# Editing a minibinder against a CopG/Arc/MetJ-domain regulator

The target is a transcriptional regulator from Pseudomonadota containing the CopG/Arc/MetJ DNA-binding domain.

Target sequence: MGPRIADTEKITINLGYVDLGQVDLMVQEGFYSNRTDFIRTAIRNQLERHAEVVKQSTARNSLDLGLRNYARVDLERAQRAEEMLHIKVLGLATIDQDVTPELARATIASVSVLGALHASPAVKAALADRTR

Starting minibinder: SLIRELREIAEEILRAETNRELSRLMAEFIEKFIDLPYEGKASDEEIIAIYERGIEAMERAMKKLGPVDIVILFTFLAFKEYFDQWLARVRARN

A model of the two together, with the target as the first chain:
Amino acid sequence: MGPRIADTEKITINLGYVDLGQVDLMVQEGFYSNRTDFIRTAIRNQLERHAEVVKQSTARNSLDLGLRNYARVDLERAQRAEEMLHIKVLGLATIDQDVTPELARATIASVSVLGALHASPAVKAALADRTR
Amino acid sequence: SLIRELREIAEEILRAETNRELSRLMAEFIEKFIDLPYEGKASDEEIIAIYERGIEAMERAMKKLGPVDIVILFTFLAFKEYFDQWLARVRARN
Repeated sequence: MGPRIADTEKITINLGYVDLGQVDLMVQEGFYSNRTDFIRTAIRNQLERHAEVVKQSTARNSLDLGLRNYARVDLERAQRAEEMLHIKVLGLATIDQDVTPELARATIASVSVLGALHASPAVKAALADRTR
Repeated sequence: SLIRELREIAEEILRAETNRELSRLMAEFIEKFIDLPYEGKASDEEIIAIYERGIEAMERAMKKLGPVDIVILFTFLAFKEYFDQWLARVRARN
């Protein structure tokens, strides 16, 4: 049975400014076509969570929202795995004070922060050529 | 001094009359505050005092003027989350 347009029902939902801001950002960045697309997808994913043990979706962008901390142990793990990190954050990105400029350069391929970056001056200088 | 600058910005935040002005002042406060530990001149007590004053000012101003720019709002929420945790750790040490 294919649904007719009249088979849908409008609901009104109040969202807090933080939640709505996060939804709008994801639309702006191209994760979703519009607010409605995000909301419908979220509802379906929640319904499917109980029917499936693993939720599978393709994330085309790794943007972190809010607070993202990069500890020395995280960077050392990336270095041992021969992996490079791409910092993409809206909000506050932090790199712990015990991270050396050398470790940062060895493990962080790019920095794109809308908001603030909290890191030592030495680490900021070491990453300047890859900070957007 | 950076503490003096931050105090002045907190007072300007309380006097802000538009969301645009508030957004600019909040961004300025946050950017200067995160540099404060690297200056090396302020005691933890001084840093805590200006932090609490700045948070109070920003929250009161947002309550009065409504929402600020979305990037600034997310930056504020992340900033508060991070430094509230720092404050809790400092107080646990006495």

All structures and outcomes here are computed predictions, and none has been tested by experiment.

## 1. What does Y38->N do to the starting design?

Y38, in the binder's helix 2, lies against the target's Q97 and the stretch from H118 to P121, hydrogen bonding to the S120 backbone. With Y38->N, the mutant ranks far higher and becomes the template for further edits.

N38 only grazes Q97, and the binder repositions. Its A27 and I30 now reach the target's A116, and I30 also meets L92, while T75 leaves the target's G91 and Y82 leaves T94 and H118. The bulky tyrosine may have kept helix 2 from settling onto this nonpolar surface.

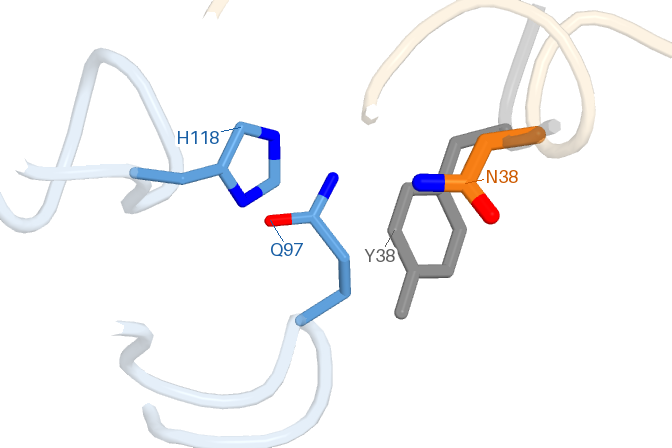
Y38->N near the target's Q97 and H118, with the old side chain in gray, the new one in orange and target residues in blue. Each close-up shows one of several predicted models, with close polar atoms joined by dashes; some don't hold up in repeat predictions, and the text doesn't count them.

## 2. How does a ring fare in I70->F?

The binder's I70, in helix 4, touches the target's Q46, L47, H50 and L90. Swapping it for phenylalanine is predicted to be neutral, so the template stays.

The binder moves, and F70 merely brushes L90. Since giving up the other contacts costs nothing evident, they are probably not central to the interface.

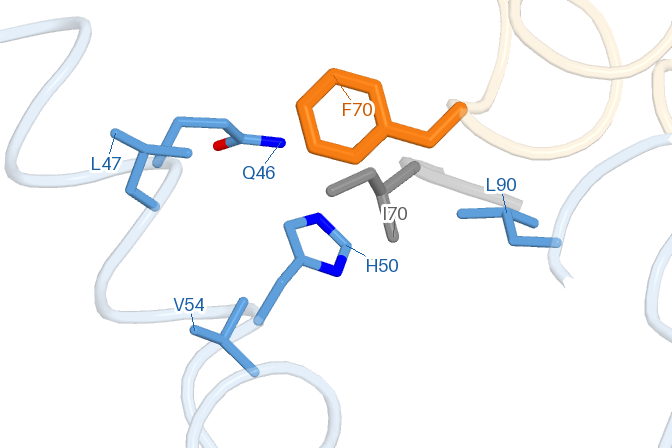
I70->F with the target's Q46, L47, H50, V54 and L90.

## 3. What happens when L77->D adds a charge to helix 4?

The binder's L77 makes only glancing contact with the target's N14 and L15. The mutant ranks higher, and L77->D is carried forward.

The binder sits differently, but D77 has no consistent partner on the target, so its contacts do not explain the gain. Perhaps a position with so little to bury is better served by a polar side chain.

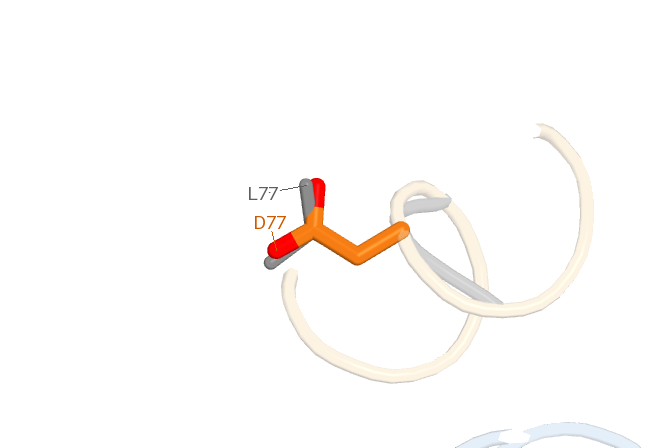
L77->D, with no target residue near enough to be drawn.

## 4. Does another acidic residue, I30->E, suit helix 2?

The binder's I30 rests on the target's L92 and A116. This edit is predicted to be strongly deleterious and is dropped.

The complex can no longer be modelled with confidence. A likely reason is that glutamate must give up its surrounding water to occupy this nonpolar spot, and neither target side chain can compensate its charge.

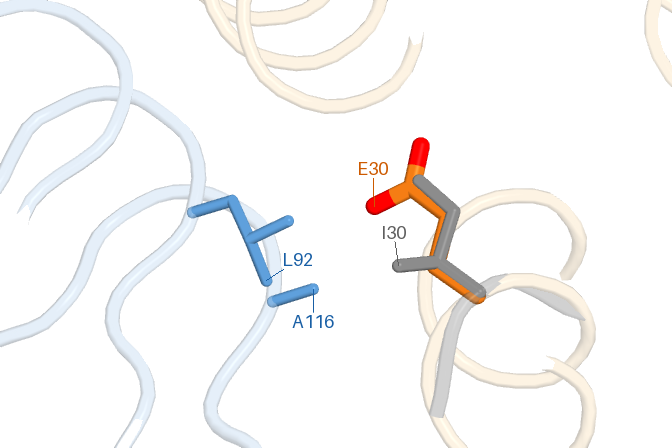
I30->E overlaid on the template's pose, beside the target's L92 and A116.

## 5. What do A78->S and E81->D do together?

Both positions are in the binder's helix 4. A78 nestles among the target's G66, L67, G91 and L92, and E81 leans on L67. The double mutant ranks far lower, and neither edit is kept.

No reliable binding arrangement emerges. Serine may put a hydroxyl where it has no good partner, and the shorter aspartate may weaken the helix or its contact with L67. This mutant alone cannot separate those effects.

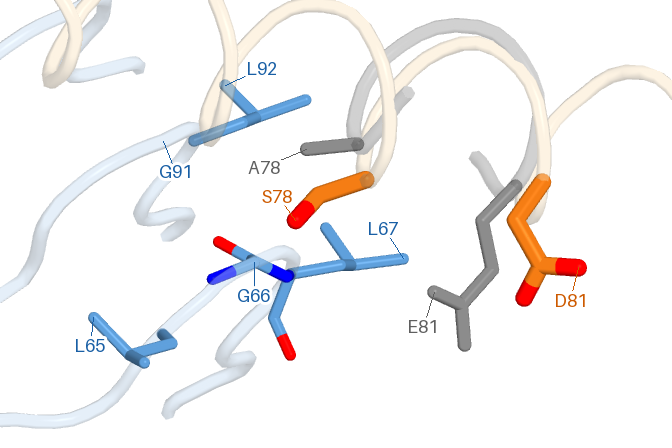
A78->S and E81->D overlaid on the template's pose, with the target's L65, G66, L67, G91 and L92.

## 6. What about a larger nonpolar side chain, A78->V?

Here the only change is to the binder's A78, with its methyl group amid the target's G66, L67, G91 and L92. The result ranks far lower than the template and is set aside.

V78 reaches the same residues, but the binder's E81 loses L67, and a new hydrogen bond from its D69 to the target's Q46 does not make up the difference. Glycines let a helix approach very closely, and branched valine probably crowds that fit. Valine is also a poorer helix former than alanine.

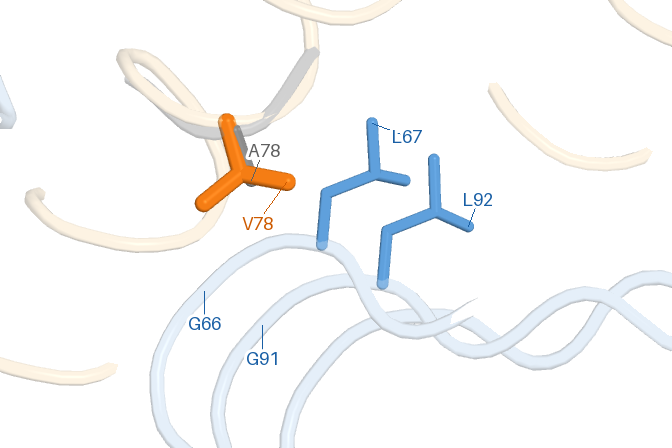
A78->V among the target's G66, L67, G91 and L92.

## 7. What comes of the charge reversals E17->R and K63->E?

The binder's E17 is in a loop and its K63 is in helix 3, and neither consistently touches the target. Together the edits are predicted to be beneficial, and both join the template.

The new side chains also stay clear of the target, so direct contacts offer no explanation. A change in the binder's own charge interactions is possible, but neither edit can be credited individually.

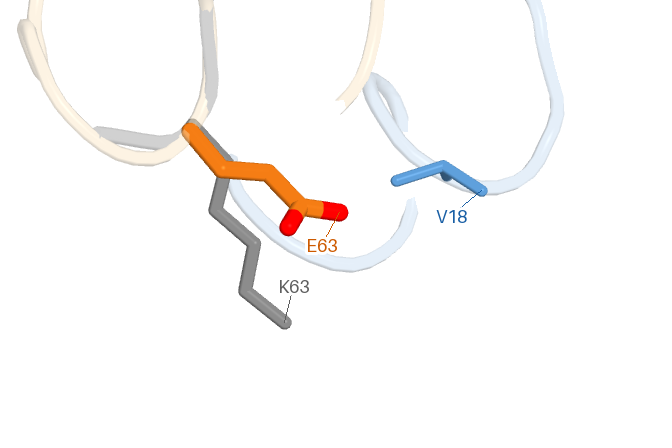
K63->E, one edit of the pair, with the target's V18.

## 8. How does E63->W compare with the new template?

The binder's newly installed E63 has no lasting contact with the target. Putting tryptophan there ranks lower, so glutamate remains.

W63 finds no stable partner either, leaving the loss unexplained by contacts. A large aromatic ring with nothing to cover may simply be a poor choice for this position.

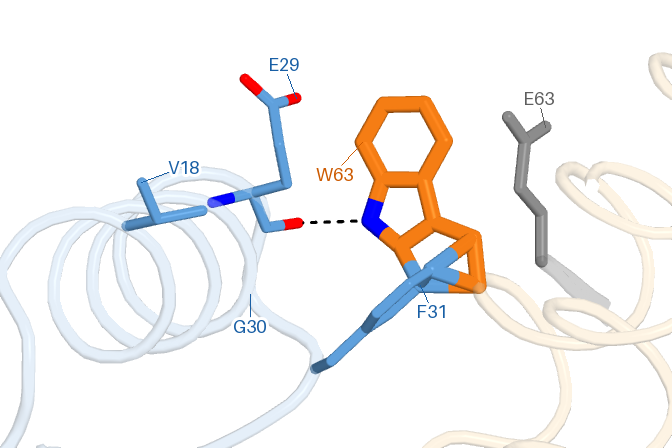
E63->W with the target's V18, E29, G30 and F31.

## 9. What is the effect of reversing a charge with E31->K?

E31, in the binder's helix 2, lies against the target's L117, hydrogen bonds to its backbone and forms a salt bridge with K124. The prediction for E31->K is strongly deleterious, and the edit goes no further.

K31 still touches L117, but both polar interactions are gone and its positive charge sits near K124. The binder slides, separating its I30 from the target's A116 and its T75 from G115. The carboxylate appears to anchor helix 2 in a way that lysine cannot.

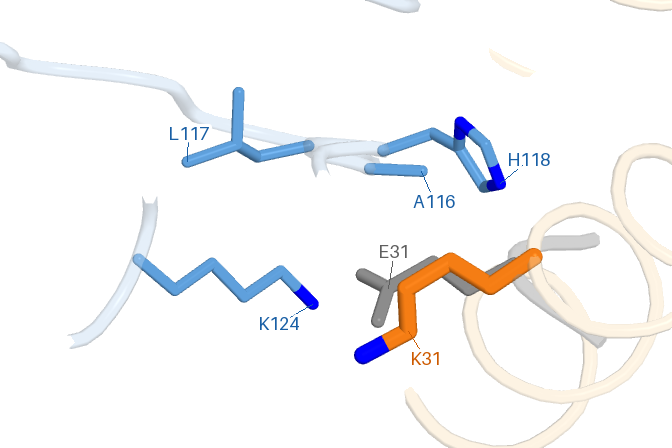
E31->K beside the target's A116, L117, H118 and K124.

## 10. How do D69->Y and F76->D fare as a pair?

The binder's D69, in the loop before helix 4, just skims the target's Q46, while F76, within that helix, has no regular target contact. This mutant ranks far lower and is discarded.

The prediction gives no trustworthy placement of the binder. F76 may support the binder's own core, where a charge would be disruptive, or D69 may stabilize the start of helix 4, as aspartates often do. Either edit, or both, could be responsible.

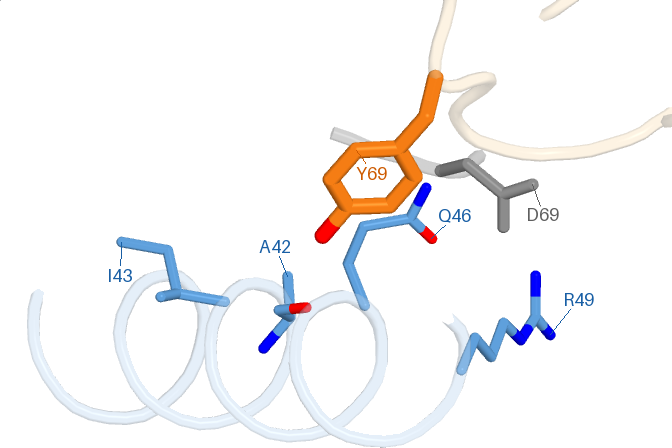
D69->Y, one edit of the pair, overlaid on the template's pose near the target's A42, I43, Q46 and R49.

## 11. What does a small side chain do in E63->S?

This edit returns to the binder's E63, which stands apart from the target in helix 3. Serine is predicted to be neutral, and the template keeps glutamate.

S63 makes only faint contact with the target's G16. A negative charge therefore seems unnecessary here: both polar residues serve, whereas tryptophan does less well.

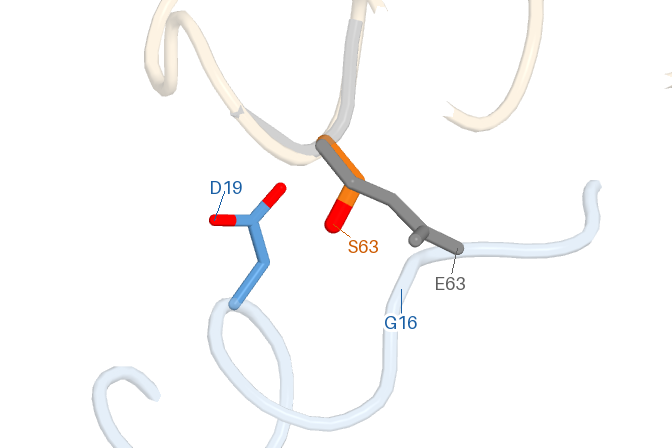
E63->S near the target's G16 and D19.

## 12. Does L73->K make a difference?

L73 belongs to the binder's helix 4 but does not consistently meet the target. With lysine in its place, the ranking hardly moves and the template is unchanged.

The binder adjusts its position, K73 lies against the target's I5, and the binder's I70 gains contact with L90. These additions bring no predicted benefit, suggesting that position 73 is peripheral.

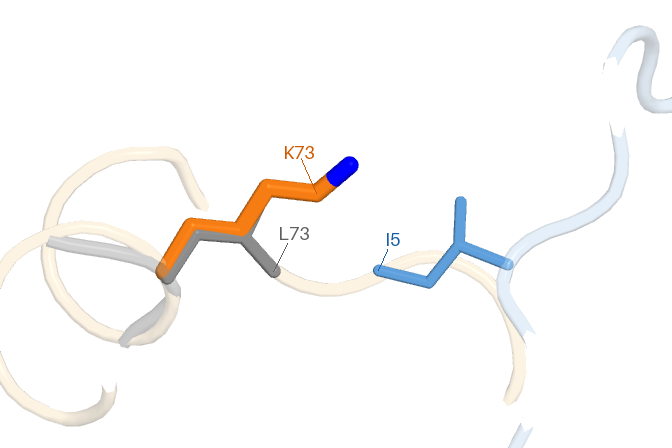
L73->K next to the target's I5.

## 13. What follows from redistributing bulk with I70->S and V71->W?

Early in the binder's helix 4, I70 now touches the target's Q46, and V71 sits against L90 and L114. The pair is predicted to be strongly deleterious, so neither edit is adopted.

S70 loses touch with the target, and W71 retains only L114. The binder is displaced, and its A78 loses the target's G91. Tryptophan may be too large for the space valine fills, though the loss of isoleucine could also contribute.

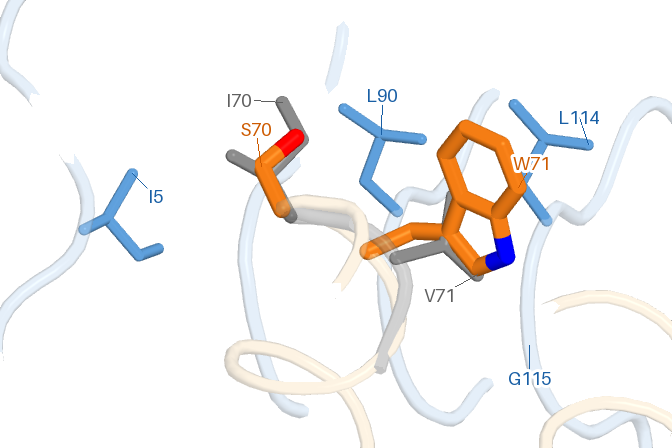
I70->S and V71->W with the target's I5, L90, L114 and G115.

## 14. What does E81->D do on its own?

The binder's E81 lies alongside the target's L67, and this time A78 is left intact. The edit is predicted to be neutral and is not retained.

D81 still reaches L67, and the binder's I70 picks up the target's L90. The shorter acid seems adequate, which points to A78->S as the likely problem in mutant 5, although the template has changed since then.

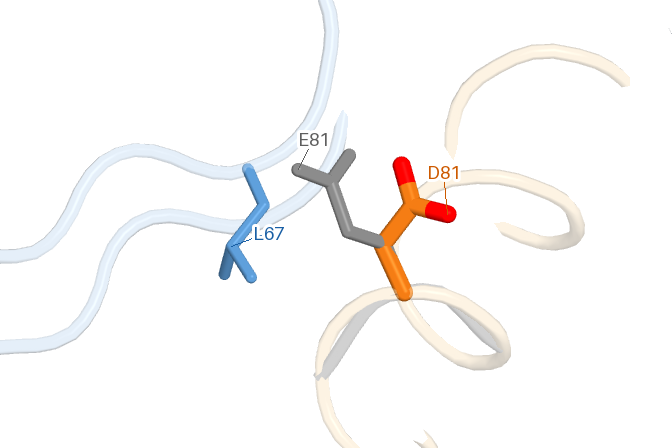
E81->D beside the target's L67.

## 15. How does a longer amide, N38->Q, perform?

In the current template, the binder's N38 lies against the target's Q97 and hydrogen bonds to it. Glutamine ranks about level, so asparagine stays.

The binder shifts, yet Q38 preserves both the contact and the hydrogen bond. Either amide apparently suits Q97 while avoiding the bulk of the original tyrosine.

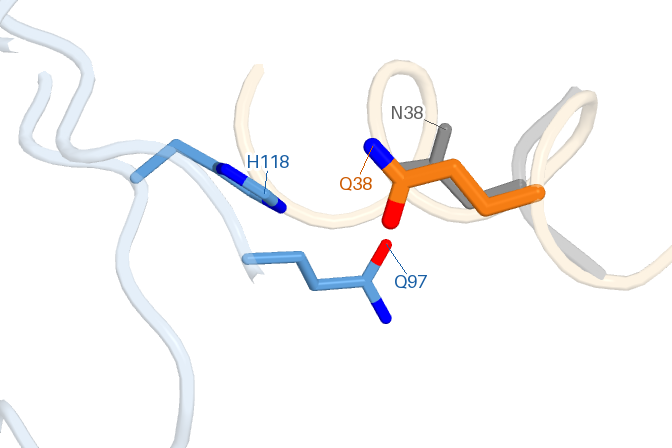
N38->Q with the target's Q97 and H118.

## 16. What happens when A27->M extends a side chain from helix 2?

The binder's A27 sits directly against the target's A116. The methionine mutant ranks far lower and is not carried forward.

M27 touches G115 as well as A116, but the binder's E31 loses its hydrogen bond to the L117 backbone, and T75 loses G115. The longer side chain seems to act as a wedge, gaining a local contact at the expense of more useful ones.

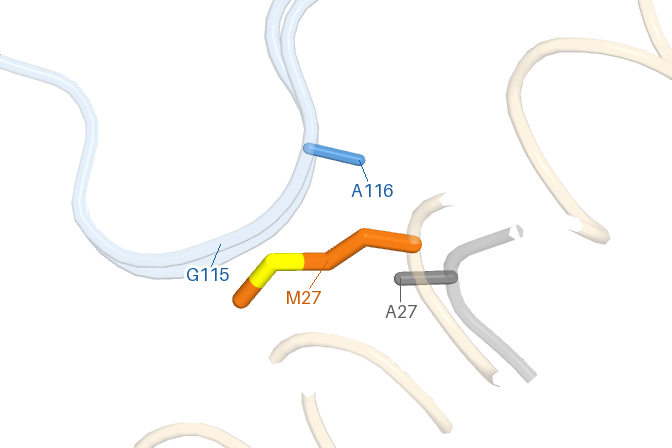
A27->M against the target's G115 and A116.

## 17. What does the added hydroxyl of F74->Y change?

F74, in the binder's helix 4, covers the target's L65 and L90. Tyrosine is predicted to be deleterious here, and the template keeps phenylalanine.

Y74 touches the same leucines, so no missing partner accounts for the drop. Its hydroxyl may be poorly accommodated, since leucine side chains offer no hydrogen bonds.

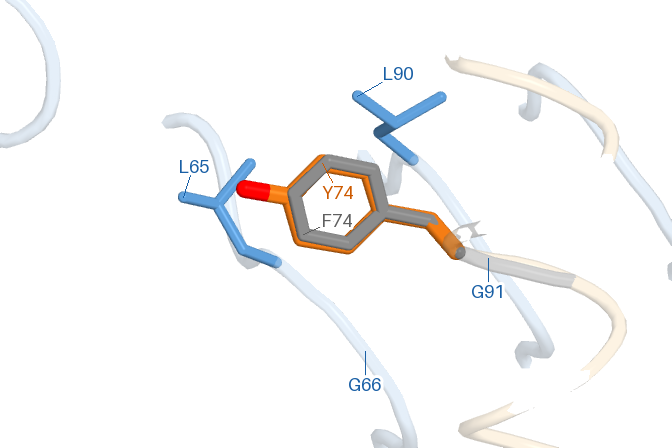
F74->Y with the target's L65, G66, L90 and G91.

## 18. How does L73->M combine with E81->D?

In the binder's helix 4, L73 has no persistent target partner, while E81 contacts the target's L67. The combination ranks about the same as the template and does not replace it.

M73 lightly brushes the target's Q46, D81 keeps L67, and the binder's I70 again gains L90. This agrees with the tolerance both positions show in their single mutants.

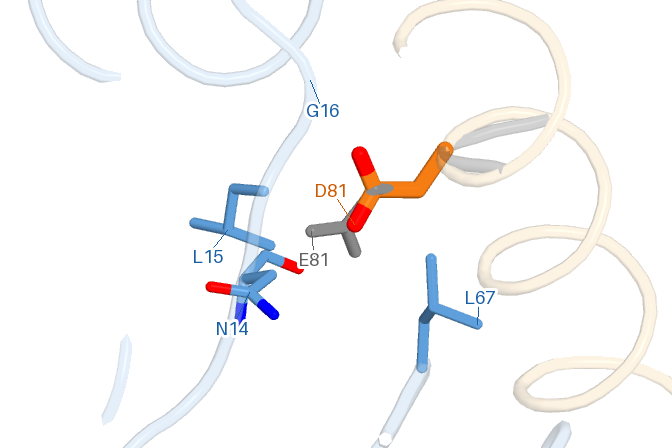
E81->D, one edit of the pair, with the target's N14, L15, G16 and L67.

## What this target wants from a binder

The best design is mutant 7, which carries E17->R, Y38->N, K63->E and L77->D. It ranks far higher than the start, and its interface is predicted with confidence.

Final sequence: SLIRELREIAEEILRARTNRELSRLMAEFIEKFIDLPNEGKASDEEIIAIYERGIEAMERAMEKLGPVDIVILFTFDAFKEYFDQWLARVRARN

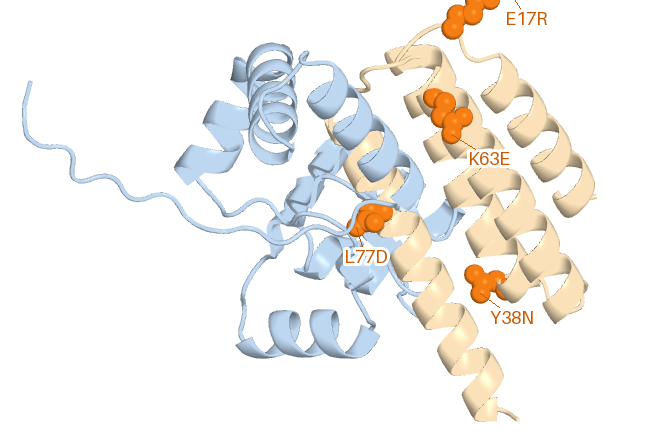
The final complex, with the target in pale blue, the binder in pale orange and side chains that differ from the start as orange spheres.

The predictions favor a close, largely nonpolar fit made by the binder's helices 2 and 4. In helix 2, they favor a small A27 against the target's A116, a hydrophobic I30 over L92 and A116, and an acidic E31 to engage the L117 backbone and K124. An amide at binder position 38, either asparagine or glutamine, suits the target's Q97. The binder's I34 also contacts L92 and H118, and D35 hydrogen bonds to H118, though neither is tested by an edit.

In helix 4, the predictions favor alanine at 78, tucked among the target's G66, L67, G91 and L92, and phenylalanine at 74, over L65 and L90. The binder's V71 meets L90 and L114 and probably needs to stay compact. Its T75 and Y82, both untested, add contacts with G115 and with L67 and L92, respectively. Position 81 accepts either acid, 73 is permissive, and polar residues suit 63 and 77.

The changes to avoid, by these predictions, are extra bulk at binder positions 27 and 78, tyrosine at 38 or 74, tryptophan at 63, a negative charge at 30 and a positive one at 31. Serine at 78 is suspect, as are the pairs D69->Y with F76->D and I70->S with V71->W.